Side-chain substitutions in a minibinder for an archaeal DUF1947 protein

The target, a DUF1947 domain-containing protein from Archaea or possibly one domain of it: MARAGRELKLKGRHRLKEKEARRILEGLKENFGIELEEESLDIARLGEVEVILSRKEPLLFRRPGEVWVPTLYLLLKHPEAKRRVTVDMGGVKAVSGGANVMAPGVVDCYREVKEGDIVWVADERHGRPLAVGVALMDSEKMVRERRGVAVKSLHHVGDRIWEIGAETS

The starting binder, a helical protein of 84 residues: FEKELEELGKDNKLKLAQVYAHFYVSFMPEIKRLEKAEQTEENKKRLKQAKENAAYFWKKFKEAAAKIEPEDAAKFYRLARRVQ

Predicted complex (target, then binder):
């Protein structure tokens, strides 16, 4: 898809209501084992995507009606988060560029991952988050398979969500 | 032909700089947490390794940034400054 504009900006930023924030926090703990330390969260829109932010950092995003997806910025703060998929160093550049994770590149996968789960992708050497996506295989199949797409990428280094955090005020 | 290769290399150079900046940034919160943590032998090792990794990716980032447009490089330098 052609780049629709370099200046997509957050719009309608306002404080997330307490009840909604609590539901999001519960989901993060259940699905990723993440407990947020941020005292207040805002919500805004970036085009068709809703974004949850703390200060300048986007922490979660989603399309309306879909599940909340953690950003790379949130995962940088929570290296022990669940649902990690580890890829070999040969694939790091491609995955960081938005490519899907191919099954042969998977070195390890969190044991409870099921097909359809939101997962995050890390490099095998340093454990740094590179992408976030949807698992297309469960954890056992992901490490066993030698072909096919293991994770469909939703968010990666350098994409529009990542750029929110790279932007200066 | 050669211009096409240059364009691919240009795109790869930008992405490479982004990735190196991202990796550098990724170690700074870990370093800060470890500096405040109890200085067990394990934490000292982790801190030393995190600092070495950050320095490595900073060096690689500078090398990659020298090969891309200054305006793009400036953005990544600003990102890095925020975590320093």
């Amino acid at each position: 898809m052609a780049r629709a504009g370099r200046e997509l900006k957050l719009k309608g930023r306002h404080r997330l209501k307490e009840k909604e924030a609590r539901r999001i926090l519960e989901g993060l703990k259940e699905n990723f084992g993440i407990e947020l330390e941020e005292e207040s969260l805002d919500i805004a829109r970036l085009g068709e995507v809703e974004v949850i932010l703390s200060r300048k950092e986007p922490l979660l995003f989603r399309r309306p009606g879909e599940v909340w997806v953690p950003t790379l910025y949130l995962l940088l703060k929570h290296p022990e988060a669940k649902r990690r998929v580890t890829v070999d160093m040969g694939g790091v550049k491609a995955v960081s560029g938005g490519a899907n994770v191919m099954a042969p590149g998977v070195v390890d996968c969190y044991r409870e991952v099921k097909e359809g789960d939101i997962v995050w992708v890390a490099d095998e050497r340093h454990g740094r988050p590179l992408a976030v996506g949807v698992a297309l295989m469960d954890s056992e199949k992901m490490v066993r398979e030698r072909r096919g797409v293991a994770v469909k990428s939703l968010h990666h280094v350098g994409d529009r969500i990542w750029e929110i955090g790279a932007e200066t005020s | 032909f050669e211009k096409e290769l240059e364009e691919l290399g240009k795109d790869n150079k930008l992405k490479l700089a982004q990735v190196y900046a991202h990796f550098y940034v990724s170690f700074m919160p870990e370093i800060k947490r470890l500096e405040k943590a109890e200085q067990t032998e394990e934490n000292k090792k982790r801190l030393k390794q995190a600092k070495e990794n950050a320095a490595y990716f900073w060096k690689k980032f500078k090398e990659a940034a020298a090969k891309i447009e200054p305006e793009d490089a400036a953005k990544f330098y600003r990102l890095a400054r925020r975590v320093q």

The site on the target includes helical stretches around L76, K93 and W162–E167, a segment from D123 to L130, and a loop carrying V157. The binder initially meets it mainly through helices 2 and 4. All structures and changes in binding described here come from computation, not experiment. Each design is made from the best one so far, the incumbent, and compared with it.

1. Binder V25, in helix 2, only grazes target L76. What does V25→M do? The modelled interface improves, and this design becomes the incumbent. M25 packs against target Y73 and L76, probably because its longer, flexible side chain reaches a hydrophobic surface that valine falls short of. Elsewhere, binder F1 gains contact with target D123, while binder F23 loses target H126.

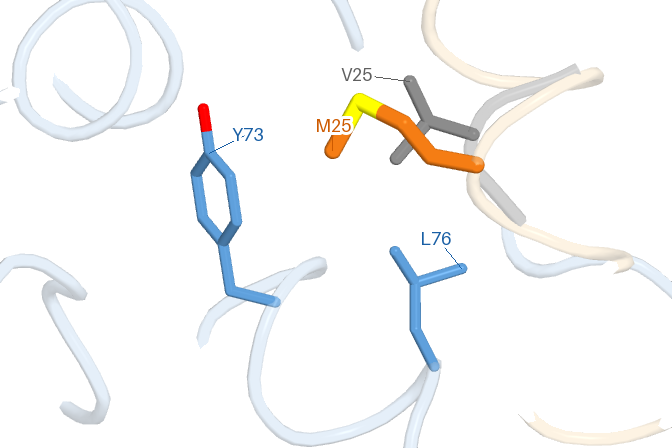
V25→M beside target Y73 and L76, with the old side chain gray, the new one orange and target residues blue. Each close-up shows one of several predicted models, with close polar atoms joined by dashes; some don't hold up in repeat predictions, and the text doesn't count them.

2. In binder helix 1, E7 brushes target K93 and L8 packs against it, while F57 in helix 3 rests on target H126. How does E7→K/L8→I/F57→W fare? It is inferior by the score. All three new residues keep the same contacts, which leaves the result unexplained. Placing a lysine near target K93 may be electrostatically unfavorable.

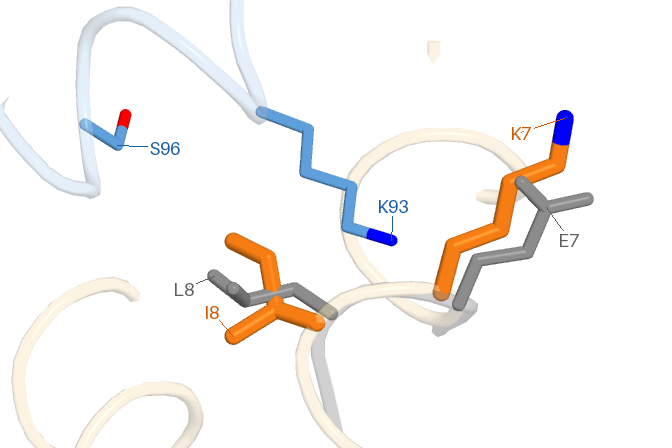
E7→K and L8→I near target K93 and S96.

3. Along binder helix 2, M25 lies on target Y73 and L76, S26 makes a backbone hydrogen bond with target R128, and E30 forms a salt bridge with that arginine. What follows from M25→F/S26→P/E30→Q? The modelled interface deteriorates sharply, and the binder cannot be placed with confidence. Proline tends to break a helix and glutamine lacks the charge for the salt bridge, so either could contribute, as could the bulk of F25.

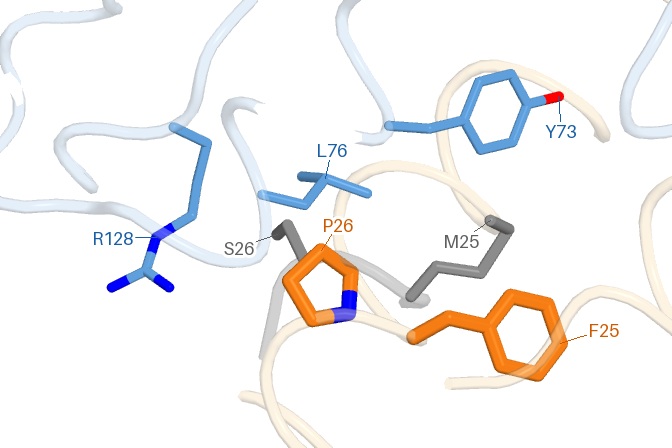
M25→F and S26→P laid onto the earlier pose, with target Y73, L76 and R128.

4. Binder P29 just reaches target L76, R33 has no lasting target contact, and F76 in helix 4 packs against target W162 and A166. Where does P29→F/R33→A/F76→Y stand? This design is superior by the score and takes over as incumbent. F29 covers target L76 and K77, and A33 stays off the interface. Y76 keeps the old packing and adds a hydrogen bond to target E163, though binder M25 loses target Y73. The added hydrophobic contact and the new hydroxyl are both plausible reasons, but their effects cannot be separated.

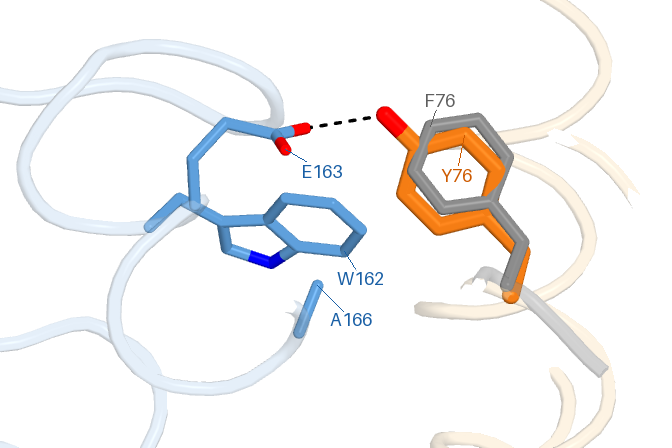
F76→Y with target W162, E163 and A166.

5. Binder F27 lies against target H126 and R128. Binder Y76 and L79 share target W162 and A166, with Y76 also bonded to target E163. What is the effect of F27→L/Y76→M/L79→Y? The result is far inferior by the score. L27 has no steady contact and M76 keeps only target W162, although Y79 adds target Y73. Binder E2 and D11 also lose salt bridges to target R125 and K93. The extra contact at 79 apparently cannot offset these losses.

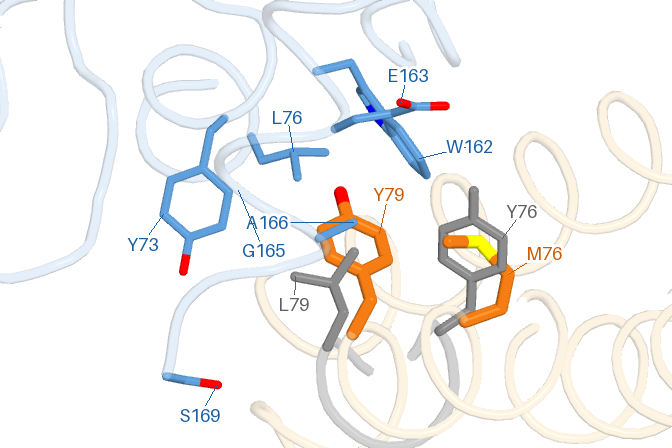
Y76→M and L79→Y among target Y73, W162, E163 and A166.

6. At the binder's N terminus, F1 touches target M89, V92, D123, R125 and H126, and E2 pairs with target R125. Binder K75 forms salt bridges with target E163 and E167 but sits near the like charge of target R3. How does F1→Y/E2→H/K75→I compare? The modelled interface deteriorates. Y1 retains only target M89 and R125, H2 has no stable partner, and I75 touches only target A166. The lost charge pairs and packing probably outweigh any relief from repulsion.

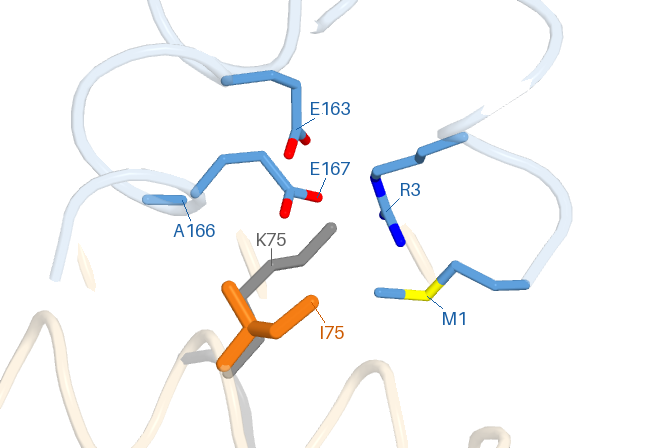
K75→I near target R3, E163, A166 and E167.

7. Binder F23 packs against target D123, H126, R128 and L130, S26 hydrogen-bonds to target R128, and F27 leans on target H126 and R128. What comes of F23→Y/S26→D/F27→S? By the score it is much inferior, and no reliable binding arrangement emerges. Aspartate might seem a good partner for arginine, but this design also removes one ring and makes another more polar, which may undo the packing on this segment.

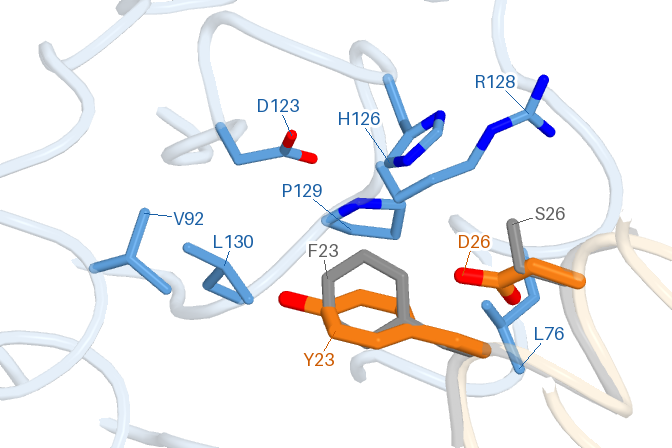
F23→Y and S26→D laid onto the earlier pose, with target D123, H126, R128 and L130.

8. Binder F29 covers target L76 and K77, while binder Y76 and L79 meet the target helix bearing W162 and A166. What happens with F29→R/Y76→F/L79→I? The modelled interface deteriorates greatly. The binder adopts a different pose, in which none of the three new residues holds a steady contact. Arginine may suit the leucine and lysine opposite it poorly, though the helix 4 substitutions could share the blame.

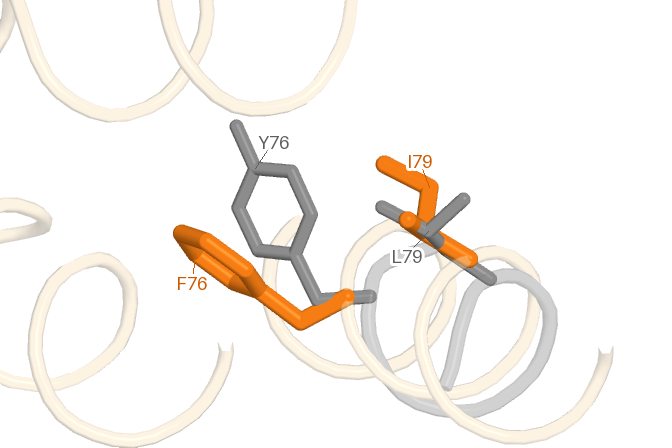
Y76→F and L79→I with the old binder laid onto the new pose, and no target residue near enough to draw.

9. Binder H22 sits among target L72, L76, V157 and W162, hydrogen-bonding to that tryptophan and to the backbone of target P129. Binder F27 rests on target H126 and R128, and K75 pairs with target E163 and E167. What does H22→Y/F27→L/K75→Y yield? It proves far inferior by the score, with no dependable placement on the target. Tyrosine may crowd position 22, while the other substitutions remove a ring and a charge that both had partners.

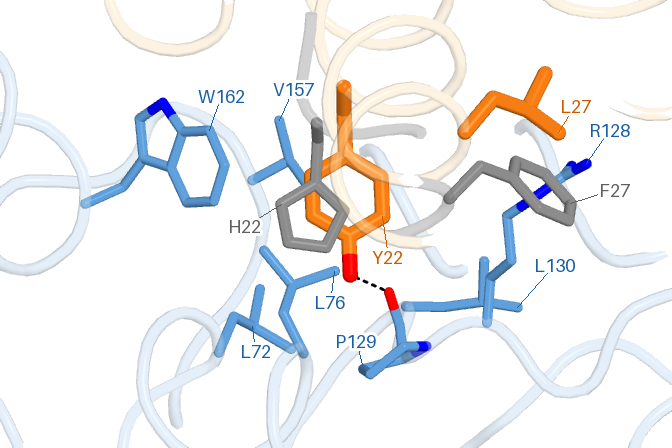
H22→Y and F27→L with target L76, R128, P129, V157 and W162.

10. Besides the contacts of binder H22 just described, M25 touches target L76, and R82 in helix 4 packs on target K56, pairs with E57 and hydrogen-bonds to S169 and the G165 backbone. How does H22→Y/M25→R/R82→Y do? A large deterioration appears in the modelled interface. Y22 keeps target P129 and V157 but loses L72, L76 and W162. R25 merely grazes target S169, and Y82 trades its polar links for packing on target W162 and A166. Both the central packing and the polar network at 82 seem to suffer.

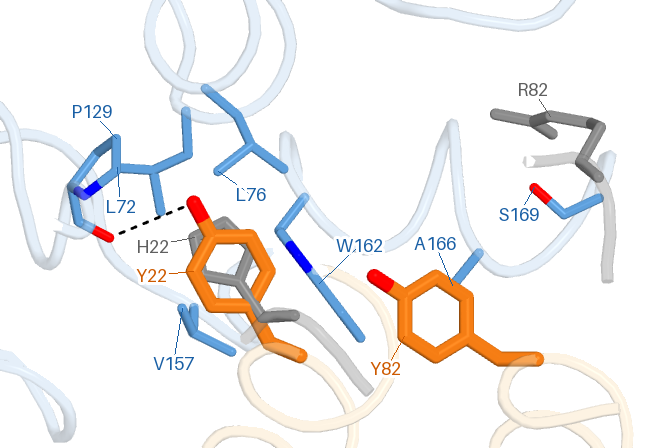
H22→Y and R82→Y with target L76, P129, V157, W162 and A166.

11. Binder Q18 packs on target W162 and hydrogen-bonds to E163, while binder D72 and R82 form salt bridges with target R3 and E57, respectively. What results from Q18→H/D72→E/R82→L? The design is markedly inferior by the score, and its position on the target is uncertain. Leucine cannot supply arginine's polar bonds, and the other substitutions may alter the geometry of theirs.

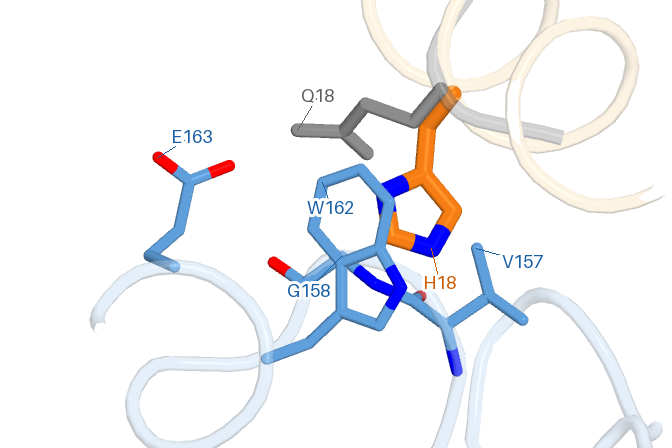
Q18→H laid onto the earlier pose, with target V157, G158, W162 and E163.

12. Binder E2 pairs with target R125, K15 hydrogen-bonds to the backbones of target S96 and V157, and L79 packs on target W162 and A166. How does E2→Q/K15→R/L79→A turn out? The modelled interface deteriorates badly. Q2 has no steady contact, R15 keeps the bond to target V157 but shifts from S96 to G97, and A79 reaches only target A166. A lost charge, a lost backbone bond and less cover for the tryptophan probably add up.

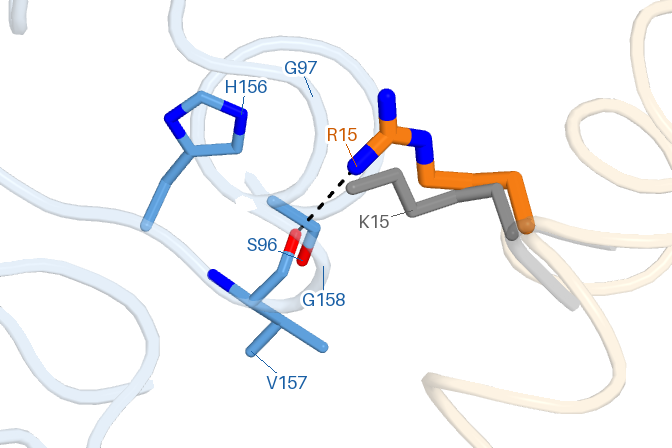
K15→R with target S96, G97 and V157.

13. Binder E2 forms its salt bridge with target R125, L16 in helix 2 has no lasting target contact, and H22 touches target L72, L76, P129, V157 and W162. What does E2→D/L16→G/H22→T bring? The modelled interface improves, making this the new incumbent. D2 keeps the salt bridge and adds packing and a hydrogen bond with target H126. T22 retains only packing on target V157 and the hydrogen bond to W162, and G16 stays off the interface. Binder L5, D11 and Q18 gain packing on target M89, K93 and G158, while a few other contacts lapse. Smaller side chains may let the binder settle differently, but no single substitution can be credited.

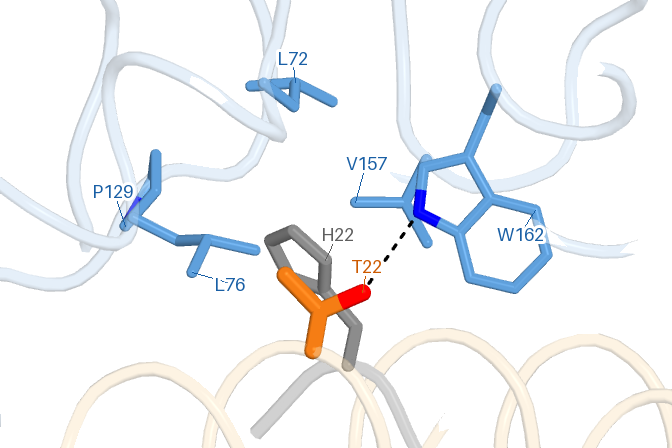
H22→T with target L72, L76, P129, V157 and W162.

14. Binder D11 pairs with target K93, V19 packs on target V157, and R82 links to target E57 and S169. What is the outcome of D11→P/V19→Q/R82→E? It is greatly inferior by the score, and no trustworthy pose is found. Proline removes a salt bridge and may distort helix 1, glutamine makes a hydrophobic contact polar, and glutamate at 82 would be expected to repel target E57.

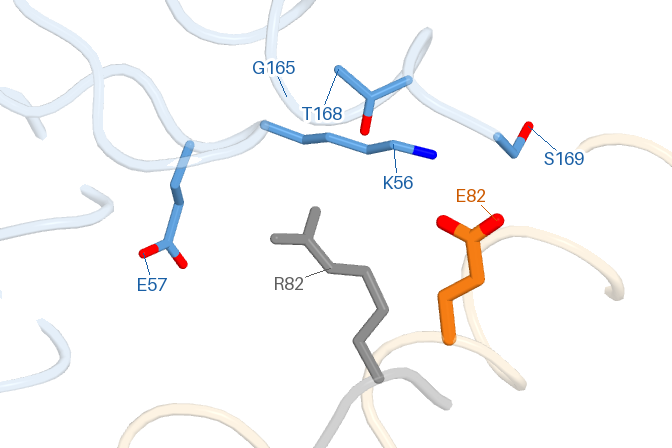
R82→E with target K56, E57 and S169.

15. Binder N53 in helix 3 skims target H126, Y76 bonds to target E163 while packing on W162 and A166, and R82 holds target E57 and S169. How does N53→D/Y76→F/R82→K measure up? The modelled interface deteriorates. D53 still only skims the histidine, F76 keeps just target W162, and K82 has no steady contact. Positive charge alone seems insufficient at 82, perhaps because arginine offers more reach and more hydrogen-bond donors, though the missing hydroxyl at 76 may also matter.

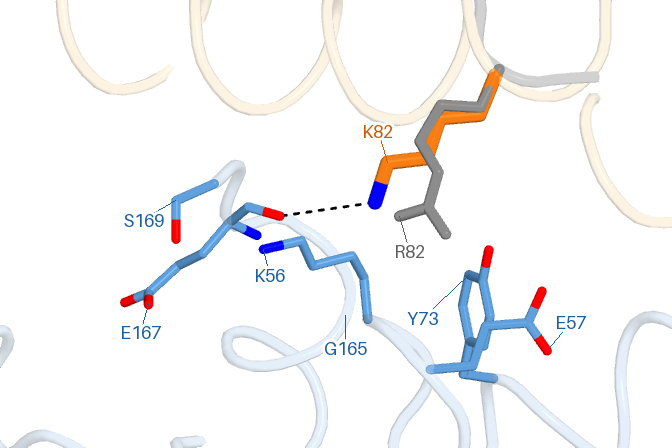
R82→K with target E57, G165 and S169.

16. Binder D2 engages target R125 and H126, F29 lies on target L76 and K77, and R82 meets target E57 and S169. What follows from D2→E/F29→R/R82→Q? This design is far inferior by the score. The pose changes, and none of the new residues keeps a stable contact. Earlier incumbents accommodated E2, so the other two substitutions are likelier causes. F29→R also accompanied the altered pose in design 8.

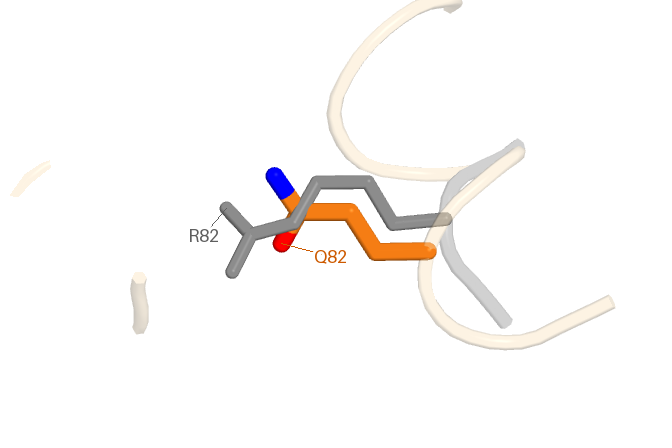
R82→Q with the old binder laid onto the new pose, and no target residue near enough to draw.

17. Binder R78, in helix 4, packs against target S169. What does R78→L do? The modelled interface deteriorates steeply. L78 only brushes target T168, binder R82 loses its bonds to target E57 and S169, and binder D2 no longer packs on target H126. Since this substitution stands alone, R78 appears to matter beyond its own modest contact, perhaps by helping to position the end of helix 4.

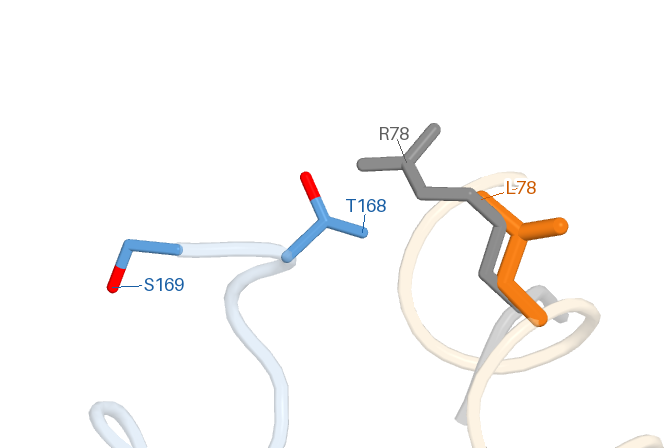
R78→L with target T168 and S169.

The best overall is design 13, which carries E2→D/L16→G/H22→T/V25→M/P29→F/R33→A/F76→Y. It is far superior to the start by the score, and its interface is predicted with confidence.

Its sequence: FDKELEELGKDNKLKGAQVYATFYMSFMFEIKALEKAEQTEENKKRLKQAKENAAYFWKKFKEAAAKIEPEDAAKYYRLARRVQ

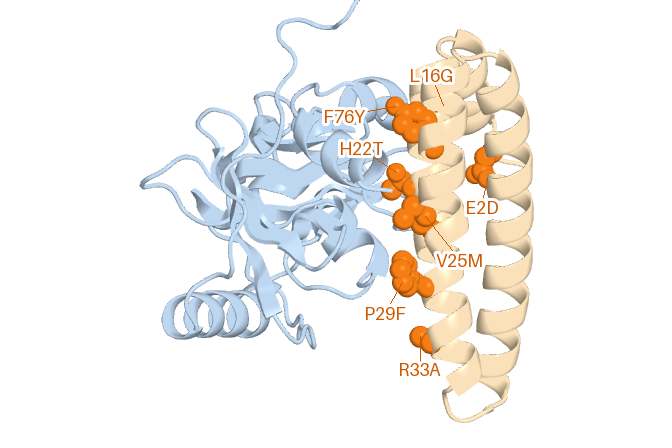
The final complex, with the target pale blue, the binder pale orange and side chains that differ from the start as orange spheres.

The predictions favor a binder whose helix 2 supplies hydrophobic and aromatic cover: M25 and F29 on target L76, and F23 and F27 against target H126 and R128. At binder position 22, a compact hydrogen-bonding residue such as threonine suits target V157 and W162. On helix 4, binder Y76 and L79 cover target W162 and A166, with the tyrosine hydroxyl reaching target E163.

Around this core, the predictions favor complementary charges. Binder D2, E4, D11 and E30 meet target R125, K93 and R128, binder K75 meets target E163 and E167, and binder K15 bonds to the backbones of target S96 and V157. Arginine is preferred at binder positions 78 and 82, beside target S169 and E57.

They disfavor new prolines in the contacting helices, tyrosine at 22, arginine at 25 or 29, loss of the ring at 27, and removal of paired charges. Most of these preferences come from grouped substitutions and remain inferences. Only the gain from V25→M and the cost of R78→L are seen in isolation.